A nanobody against the alpha subunit of phenylalanine–tRNA ligase

The starting design is a nanobody that lies across a strand and adjoining loops of the Methanobrevibacter phenylalanine–tRNA ligase alpha subunit, its CDR3 reaching a nearby helix. The target shown may be a single domain. Structures and the effects of all changes are inferred by computation, not measured.

Target: MDDETLDFVRRSSYRQNVLKALEDNVLMPKEIAERSDIKTNHVSKVLSELKSKDLIEVLDDSVRKGRLYRLTDKGEEIVNKL

Starting nanobody: QVQLQESGGGLVQPGGSLRLSCAASGSVSSINLMGWYRQTPGNQRELVATIYGETTIDYADSLKGRFTISRENAENTVYLQMNSLKPEDTAIYYCKYIDAARRGRLKSYWGQGTQVTVSS

Computed backbone of the complex, before any changes:
Amino acid sequence: MDDETLDFVRRSSYRQNVLKALEDNVLMPKEIAERSDIKTNHVSKVLSELKSKDLIEVLDDSVRKGRLYRLTDKGEEIVNKL
Amino acid sequence: QVQLQESGGGLVQPGGSLRLSCAASGSVSSINLMGWYRQTPGNQRELVATIYGETTIDYADSLKGRFTISRENAENTVYLQMNSLKPEDTAIYYCKYIDAARRGRLKSYWGQGTQVTVSS
């Protein structure tokens, strides 16, 4: 399971950069895009992919678009293996 | 169990200021997201401002510059300074507390709301 997820992350520099941006940080999508050097219209898709793998989470789920993101414990483990 | 006590709402003229406060008590955690939302009749609650830790702050874009959220790190109280108030700021303002101590186990609590009315 973790090996498949690690491969999923390693296949995309975008996924790696987003996870690294969130290391020890809680950020909004615009901040994530800036730190990851990714266009804002691309970061939304990457965030959705990483959230579907339980690597990141939104702090306030009552907001439809989610404003503040952080790594889950699983996301932190993946980042540490990059 | 977290209890939230909101205060500071009221009636104010356009251009005026109000300072809302929300004190969290009970089973509070130092790792939390607190914030303010507002609601007008017939509409969903909308974000006003949130604060995580001391410096991670999110504002609704239309309110940035007029409203300021703050807290002290050792206190479970957040404040909303509302300046240059306009009639469209009239709403019930709700405090929200999210216990974020455990990753993957977020738990949220809402206050009962405080009315802000901006009218001449």

Numbering runs sequentially along each chain, without an antibody scheme. The binder's Leu33, Tyr52 and Leu106 gather around target Leu59, while its Tyr37, Lys96 and Ile98 meet target Asp60. Binder Arg103 pairs with Asp73 and Glu76 on the target helix. Each step alters the best design so far, called the working design, and is compared with it.

The first step is Lys96Tyr + Ile98Pro, and the predicted effect is strongly negative. Lys96 had formed a salt bridge with target Asp60 and a hydrogen bond with Ser62, while Ile98 rested against Asp60. The variant cannot be placed reliably. Tyrosine lacks the charge, and proline may distort the base of CDR3.

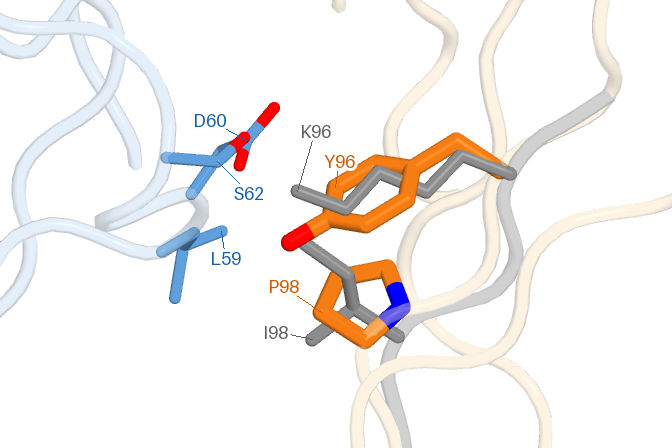
Lys96Tyr + Ile98Pro laid onto the earlier pose, with old side chains gray, new ones orange and target Leu59, Asp60 and Ser62 blue. Only one of the repeated predictions is pictured each time, with dashes for its possible hydrogen bonds; the discussion ignores those that don't recur across predictions.

With Ile31Asp + Thr50Tyr, predicted affinity rises. Ile31 only grazed target Arg70, whereas aspartate forms a salt bridge with it. Thr50 had no lasting contact, but tyrosine reaches target Met28, Val63 and Leu68 and hydrogen-bonds to the Gly66 backbone. Either gain could offset the loss of binder Arg103's bridge to Asp73. Both changes enter the working design.

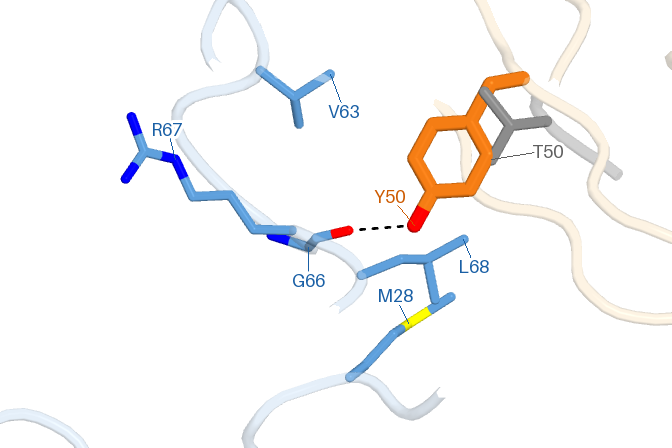
Thr50Tyr with target Met28, Val63, Gly66 and Leu68.

Arg103Trp + Gly104Tyr underperforms in silico. Arg103 had bridged to target Glu76 and bonded to the Leu71 backbone, and Gly104's backbone had bonded to Glu57. Neither aromatic replacement holds a contact. Binder Arg102 takes over the Leu71 bond and pairs with Asp73, but also approaches the like-charged Arg70, apparently an incomplete substitute.

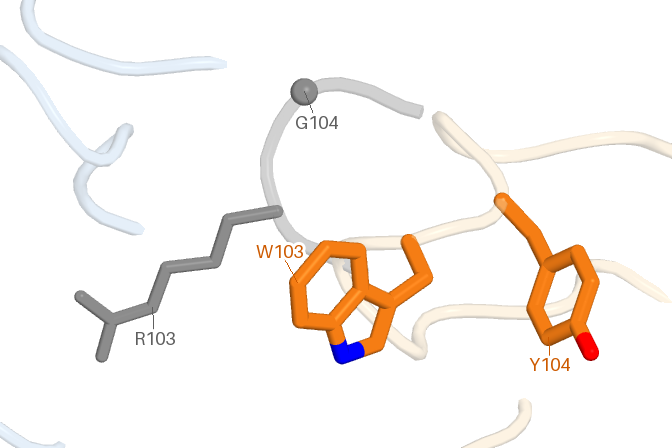
Arg103Trp + Gly104Tyr, with the old binder laid onto the new pose and no target residue close enough to draw.

Ile98Phe + Arg103Met is predicted to be highly deleterious, and no dependable binding pose emerges. Methionine retains much of arginine's length but cannot pair with target Glu76. Phenylalanine may also be too bulky where Ile98 lay against target Asp60.

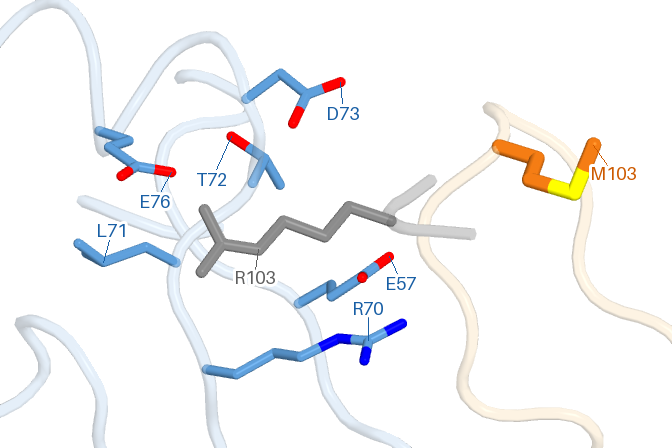
Arg103Met laid onto the earlier pose, with target Arg70, Asp73 and Glu76.

The variant Gly53Leu + Thr56Tyr + Asp58Tyr is predicted to bind more tightly. Position 53 stays clear of the target. Thr56 touched only target Leu68, while tyrosine adds packing and hydrogen bonds at Val26 and Glu31. Tyr58 keeps the aspartate's contact with target Met28 and extends to Lys65 and Gly66. The broader aromatic surface probably helps, and all three changes are carried forward.

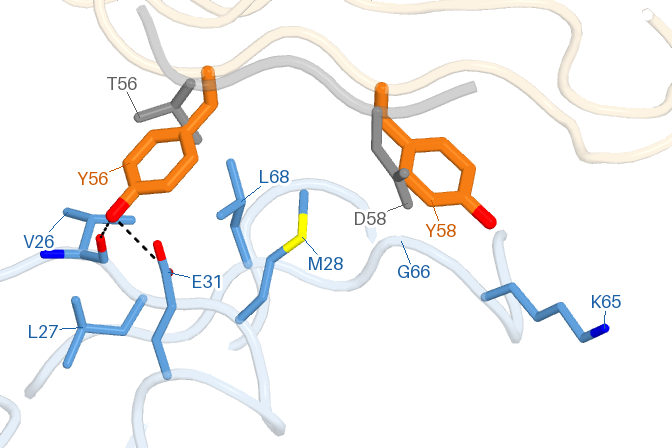
Thr56Tyr + Asp58Tyr with target Val26, Met28, Glu31, Lys65 and Gly66.

For Val28Ile + Ala100Gly, predicted affinity falls sharply. Binder position 28 makes no lasting contact in either form, and glycine preserves alanine's backbone hydrogen bond to target Arg70. The contacts do not explain the drop.

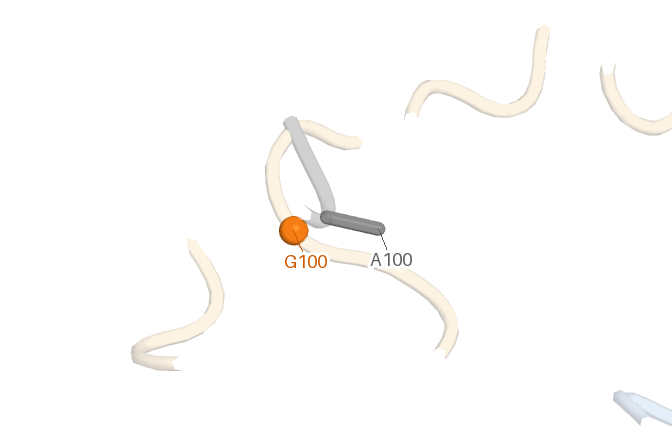
Ala100Gly, with the old binder laid onto the new pose and no target residue close enough to draw.

Arg103Asn + Leu106Lys has a strongly negative predicted effect. Asparagine hydrogen-bonds to target Asp73 but gives up the Glu76 bridge, which passes to binder Arg102. Lysine keeps leucine's packing on target Glu57 and Leu59 and adds a salt bridge to Glu57, yet brings positive charge close to Arg70. Binder Gly104 also loses its backbone bond. The new ion pairs seem insufficient compensation.

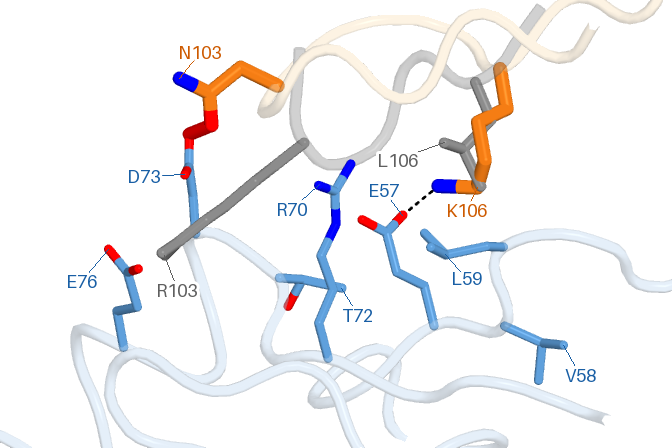
Arg103Asn + Leu106Lys with target Glu57, Leu59, Arg70, Asp73 and Glu76.

Ile98Leu + Ala100Ile underperforms badly in silico. Both new side chains settle on target Leu59, replacing the packing on Asp60 and the backbone bond to Arg70. The nanobody shifts, and binder Asp31 and Tyr50 lose their links to Arg70 and Gly66. Extra hydrophobic bulk here may push the binder out of register.

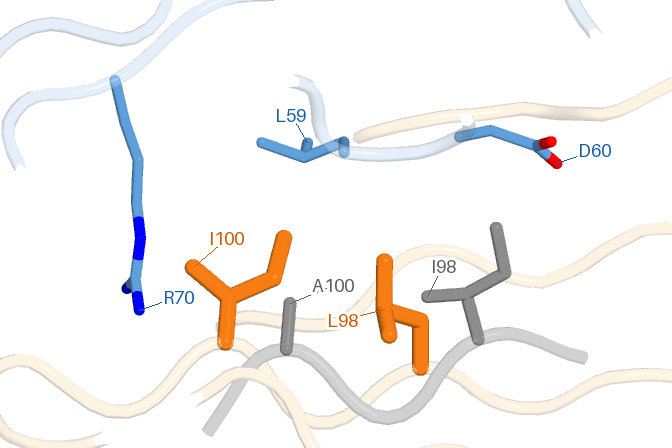
Ile98Leu + Ala100Ile with target Leu59, Asp60 and Arg70.

Glu54Arg + Ala100Gly + Arg105Ser is predicted to bind much more weakly. Binder positions 54 and 105 have no stable contact before or after, and position 100 keeps its backbone bond. CDR3 gains further backbone bonds to target Arg70, but binder Asp31 loses its bridge there, and Tyr50 and Tyr52 lose some packing. The harm appears to be indirect.

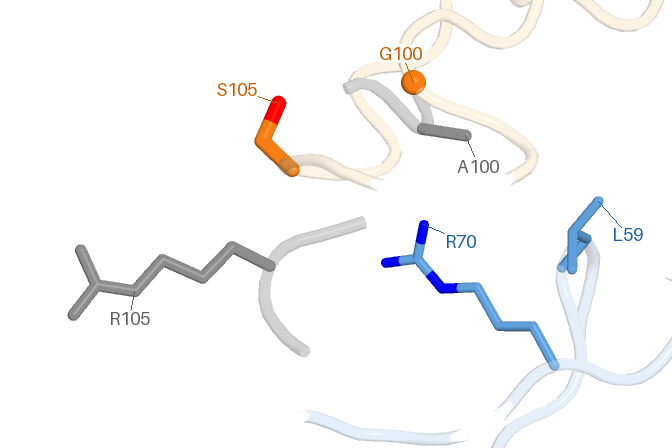
Ala100Gly + Arg105Ser with target Leu59 and Arg70.

After Tyr50Trp + Tyr56Trp + Arg103Ser, predicted affinity falls steeply. Trp50 stays on target Leu68 but loses tyrosine's bond to the Gly66 backbone. Trp56 lies on target Asn25 and Val26 without the former hydrogen bonds. Ser103 touches target Asp73 but cannot bridge to Glu76. Each change removes a polar link, so any could contribute.

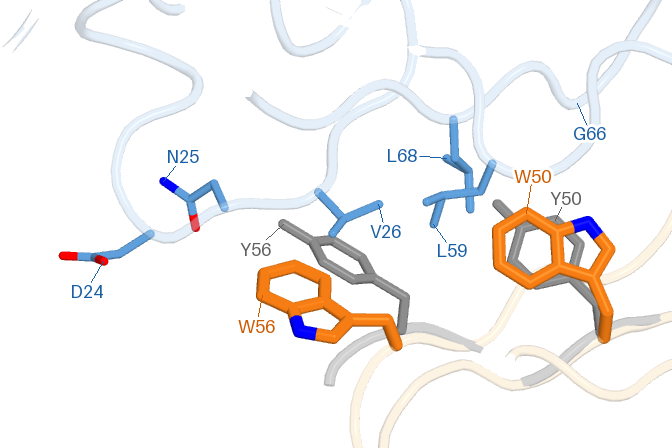
Tyr50Trp + Tyr56Trp near target Asn25, Val26, Gly66 and Leu68, with the old binder laid onto the new pose.

Ala100Gly + Arg102Asp outperforms the working design in silico. Gly100 retains the backbone bond to target Arg70. Arg102 only brushed Arg70, and its replacement lies near target Asp73, a seemingly unfavorable pairing. However, binder Arg103 now bridges to Asp73 and packs against Arg70, and Tyr52 gains a hydrogen bond to Arg70. Since Ala100Gly also appeared in two losing variants, its effect may depend on context, or the gain may come from removing positive charge beside Arg70. Both changes are kept.

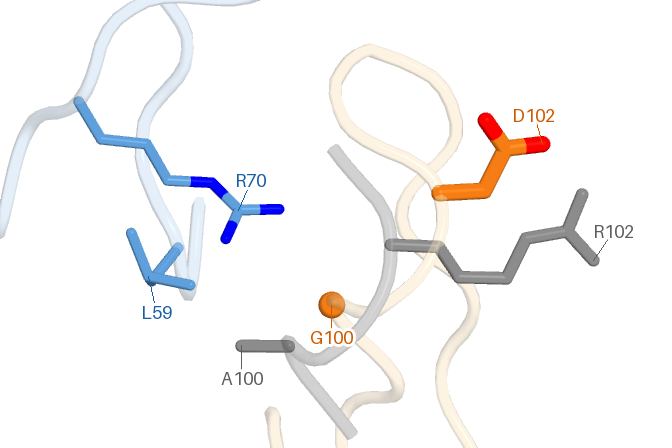
Ala100Gly + Arg102Asp with target Leu59 and Arg70.

The predicted effect of Tyr56Arg + Tyr58Leu is negative. Arg56 forms a salt bridge with target Glu31 and still touches Leu68, but abandons Val26. Leu58 retains only target Gly66, leaving Met28 and Lys65. One added ion pair apparently does not replace the surface covered by two rings.

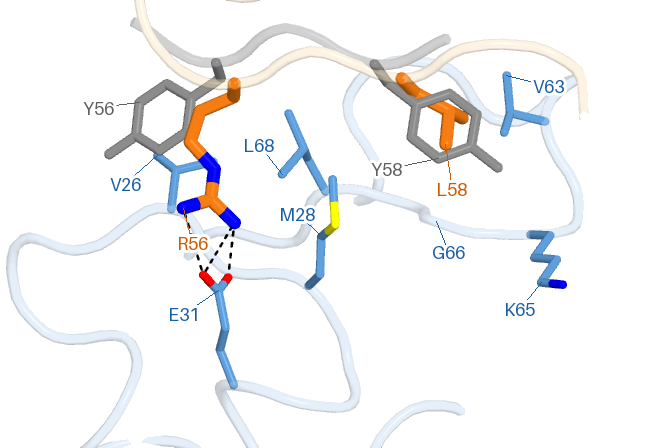
Tyr56Arg + Tyr58Leu with target Val26, Met28, Glu31, Lys65 and Gly66.

Tyr50Thr + Tyr58Val is predicted to be severely deleterious. Threonine loses the bond to the target's Gly66 backbone and merely skims Asp60 and Val63. Valine touches Gly66 but no longer Met28 or Lys65. These short side chains probably lack the reach this loop calls for.

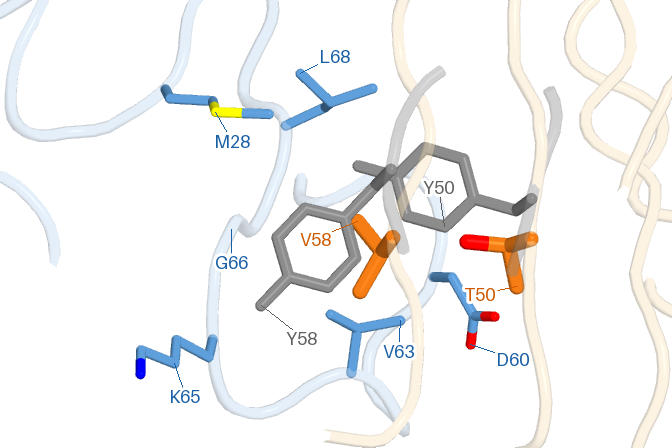
Tyr50Thr + Tyr58Val with target Met28, Val63, Lys65 and Gly66.

With Gly104Tyr + Leu106Tyr, the binder is predicted to bind far more weakly. Tyr104 trades glycine's backbone bond to target Glu57 for packing and hydrogen bonds around Asp73. Tyr106 keeps leucine's contacts and adds a bond to Glu57. Binder Tyr52 loses its bond to Arg70 and Arg103 leaves Thr72, which may reflect crowding, but the contacts hardly account for so large a loss.

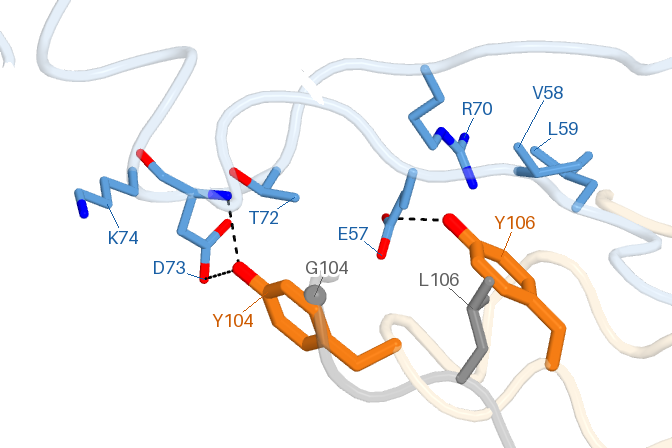
Gly104Tyr + Leu106Tyr with target Glu57, Leu59, Thr72 and Asp73.

Tyr56Arg + Gly104His underperforms in silico. Arg56 again exchanges packing on target Val26 for a bridge to Glu31. Histidine scarcely reaches target Glu57 and Asp73, and the backbone bond to Glu57 disappears. Both tyrosine variants at 104 lost it too, suggesting that it relies on glycine's small size or flexibility.

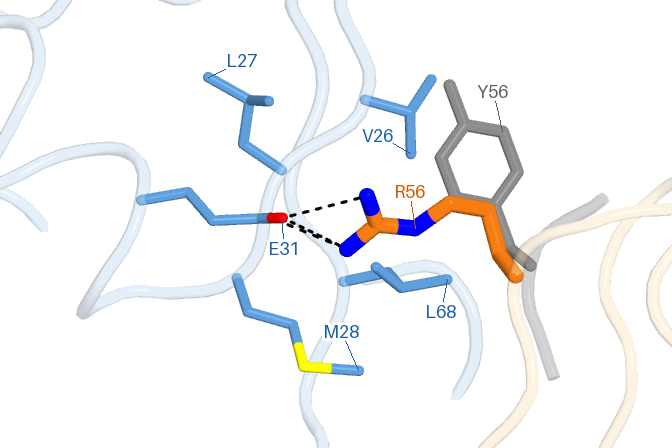
Tyr56Arg with target Val26, Glu31 and Leu68.

Tyr58Asn + Gly100Lys + Leu106Ile carries a large predicted penalty, and the variant finds no reliable pose. It removes the ring that covered target Met28 and Lys65, introduces positive charge where the backbone bonded to Arg70, and reshapes the side chain on Leu59. Their separate costs are unknown.

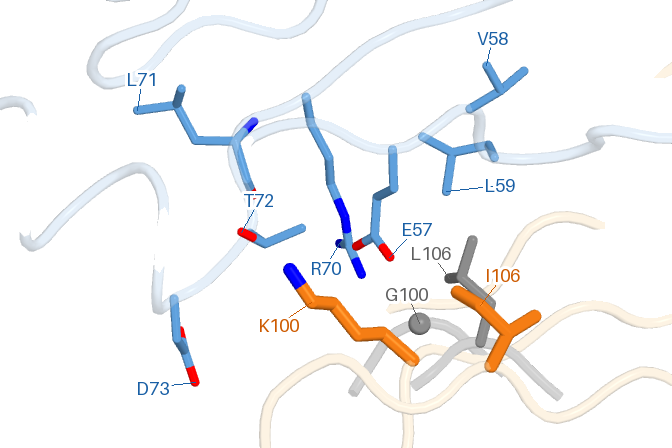
Gly100Lys + Leu106Ile laid onto the earlier pose, with target Glu57, Leu59 and Arg70.

Predicted affinity drops markedly with Tyr58Val + Leu106Pro. Valine again keeps only target Gly66, and proline makes only glancing contact where leucine lay against Glu57 and Leu59. Binder Asp31 and Tyr52 both lose their hold on target Arg70, suggesting that the disturbance spreads beyond the changed sites.

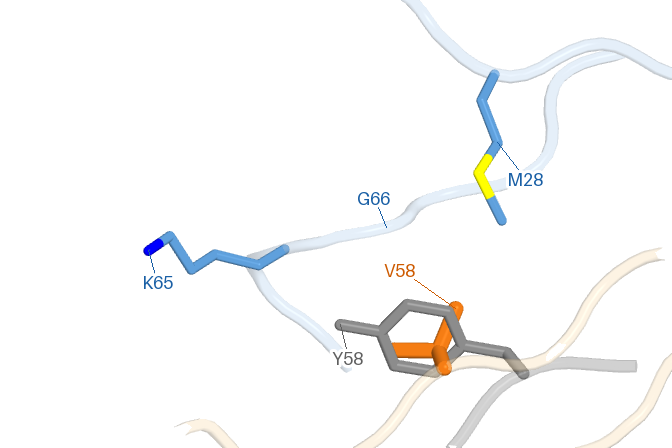
Tyr58Val with target Met28, Lys65 and Gly66.

For Tyr52Glu + Lys96Asn, the predicted effect is strongly negative, with no trustworthy placement of the binder. Tyr52 had covered target Val26, Leu59 and Leu68, a hydrophobic patch likely ill suited to glutamate. Asparagine cannot reproduce Lys96's salt bridge to target Asp60.

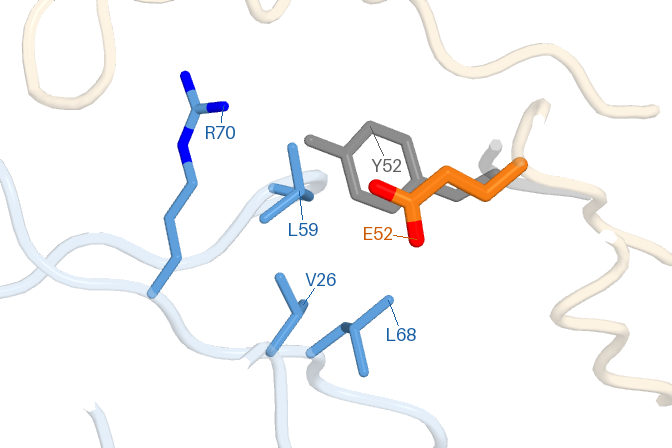
Tyr52Glu laid onto the earlier pose, with target Val26, Leu59, Leu68 and Arg70.

Tyr50Asn + Leu106Ile is predicted to bind much more weakly. Asparagine only just reaches target Gly66 and loses tyrosine's backbone bond there, while isoleucine preserves leucine's contacts with Glu57 and Leu59. Binder Tyr52 also loses its bond to Arg70. Position 50 is the likelier cause, though the pair does not isolate it.

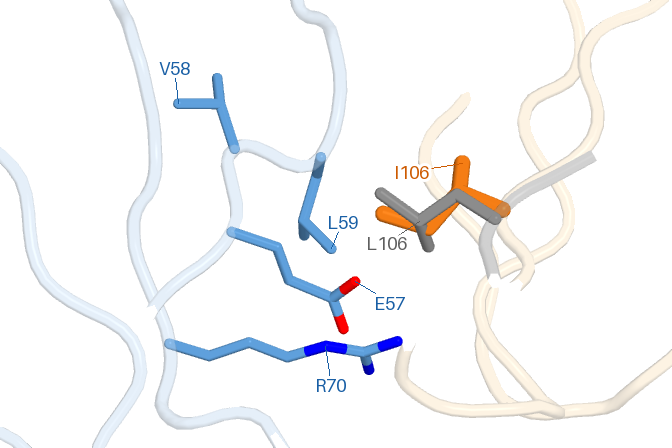
Leu106Ile with target Glu57, Leu59 and Arg70.

The best design overall carries Ile31Asp + Thr50Tyr + Gly53Leu + Thr56Tyr + Asp58Tyr + Ala100Gly + Arg102Asp. It far outperforms the start in silico, and its interface is predicted with confidence.

Final nanobody: QVQLQESGGGLVQPGGSLRLSCAASGSVSSDNLMGWYRQTPGNQRELVAYIYLETYIYYADSLKGRFTISRENAENTVYLQMNSLKPEDTAIYYCKYIDGADRGRLKSYWGQGTQVTVSS

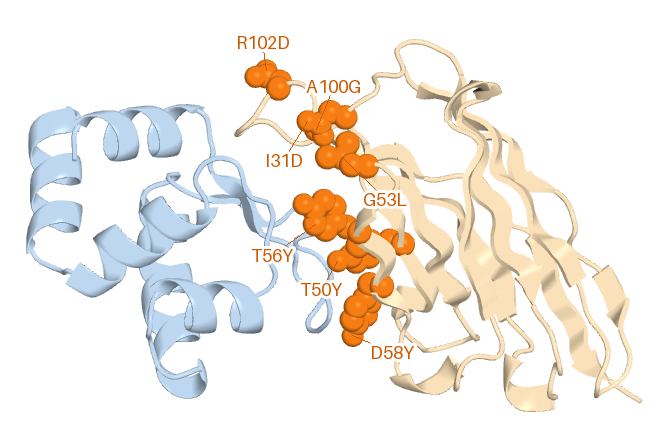
The final complex, with the target pale blue, the binder pale orange and side chains that differ from the start as orange spheres.

Because changes always came in groups, the preferences at individual positions remain inferences. The predictions favor tyrosines at binder positions 50, 52, 56 and 58. Their rings cover target Val26, Met28, Leu59, Leu68 and the loop at Lys65 and Gly66, while Tyr50 bonds to the Gly66 backbone and Tyr52 to Arg70. Around this patch they favor complementary charges: binder Asp31 for target Arg70, binder Lys96 for target Asp60, and binder Arg103 for target Asp73 and Glu76.

In CDR3, the predictions favor isoleucine at 98, leucine at 106, and glycines at 100 and 104, whose backbones bond to target Arg70 and Glu57, with Gly100 accompanied by Asp102. They disfavor replacing the tyrosines, removing the charge at 96 or 103, adding bulk at 100 or 104, and placing proline at 98 or 106 or new positive charge beside target Arg70.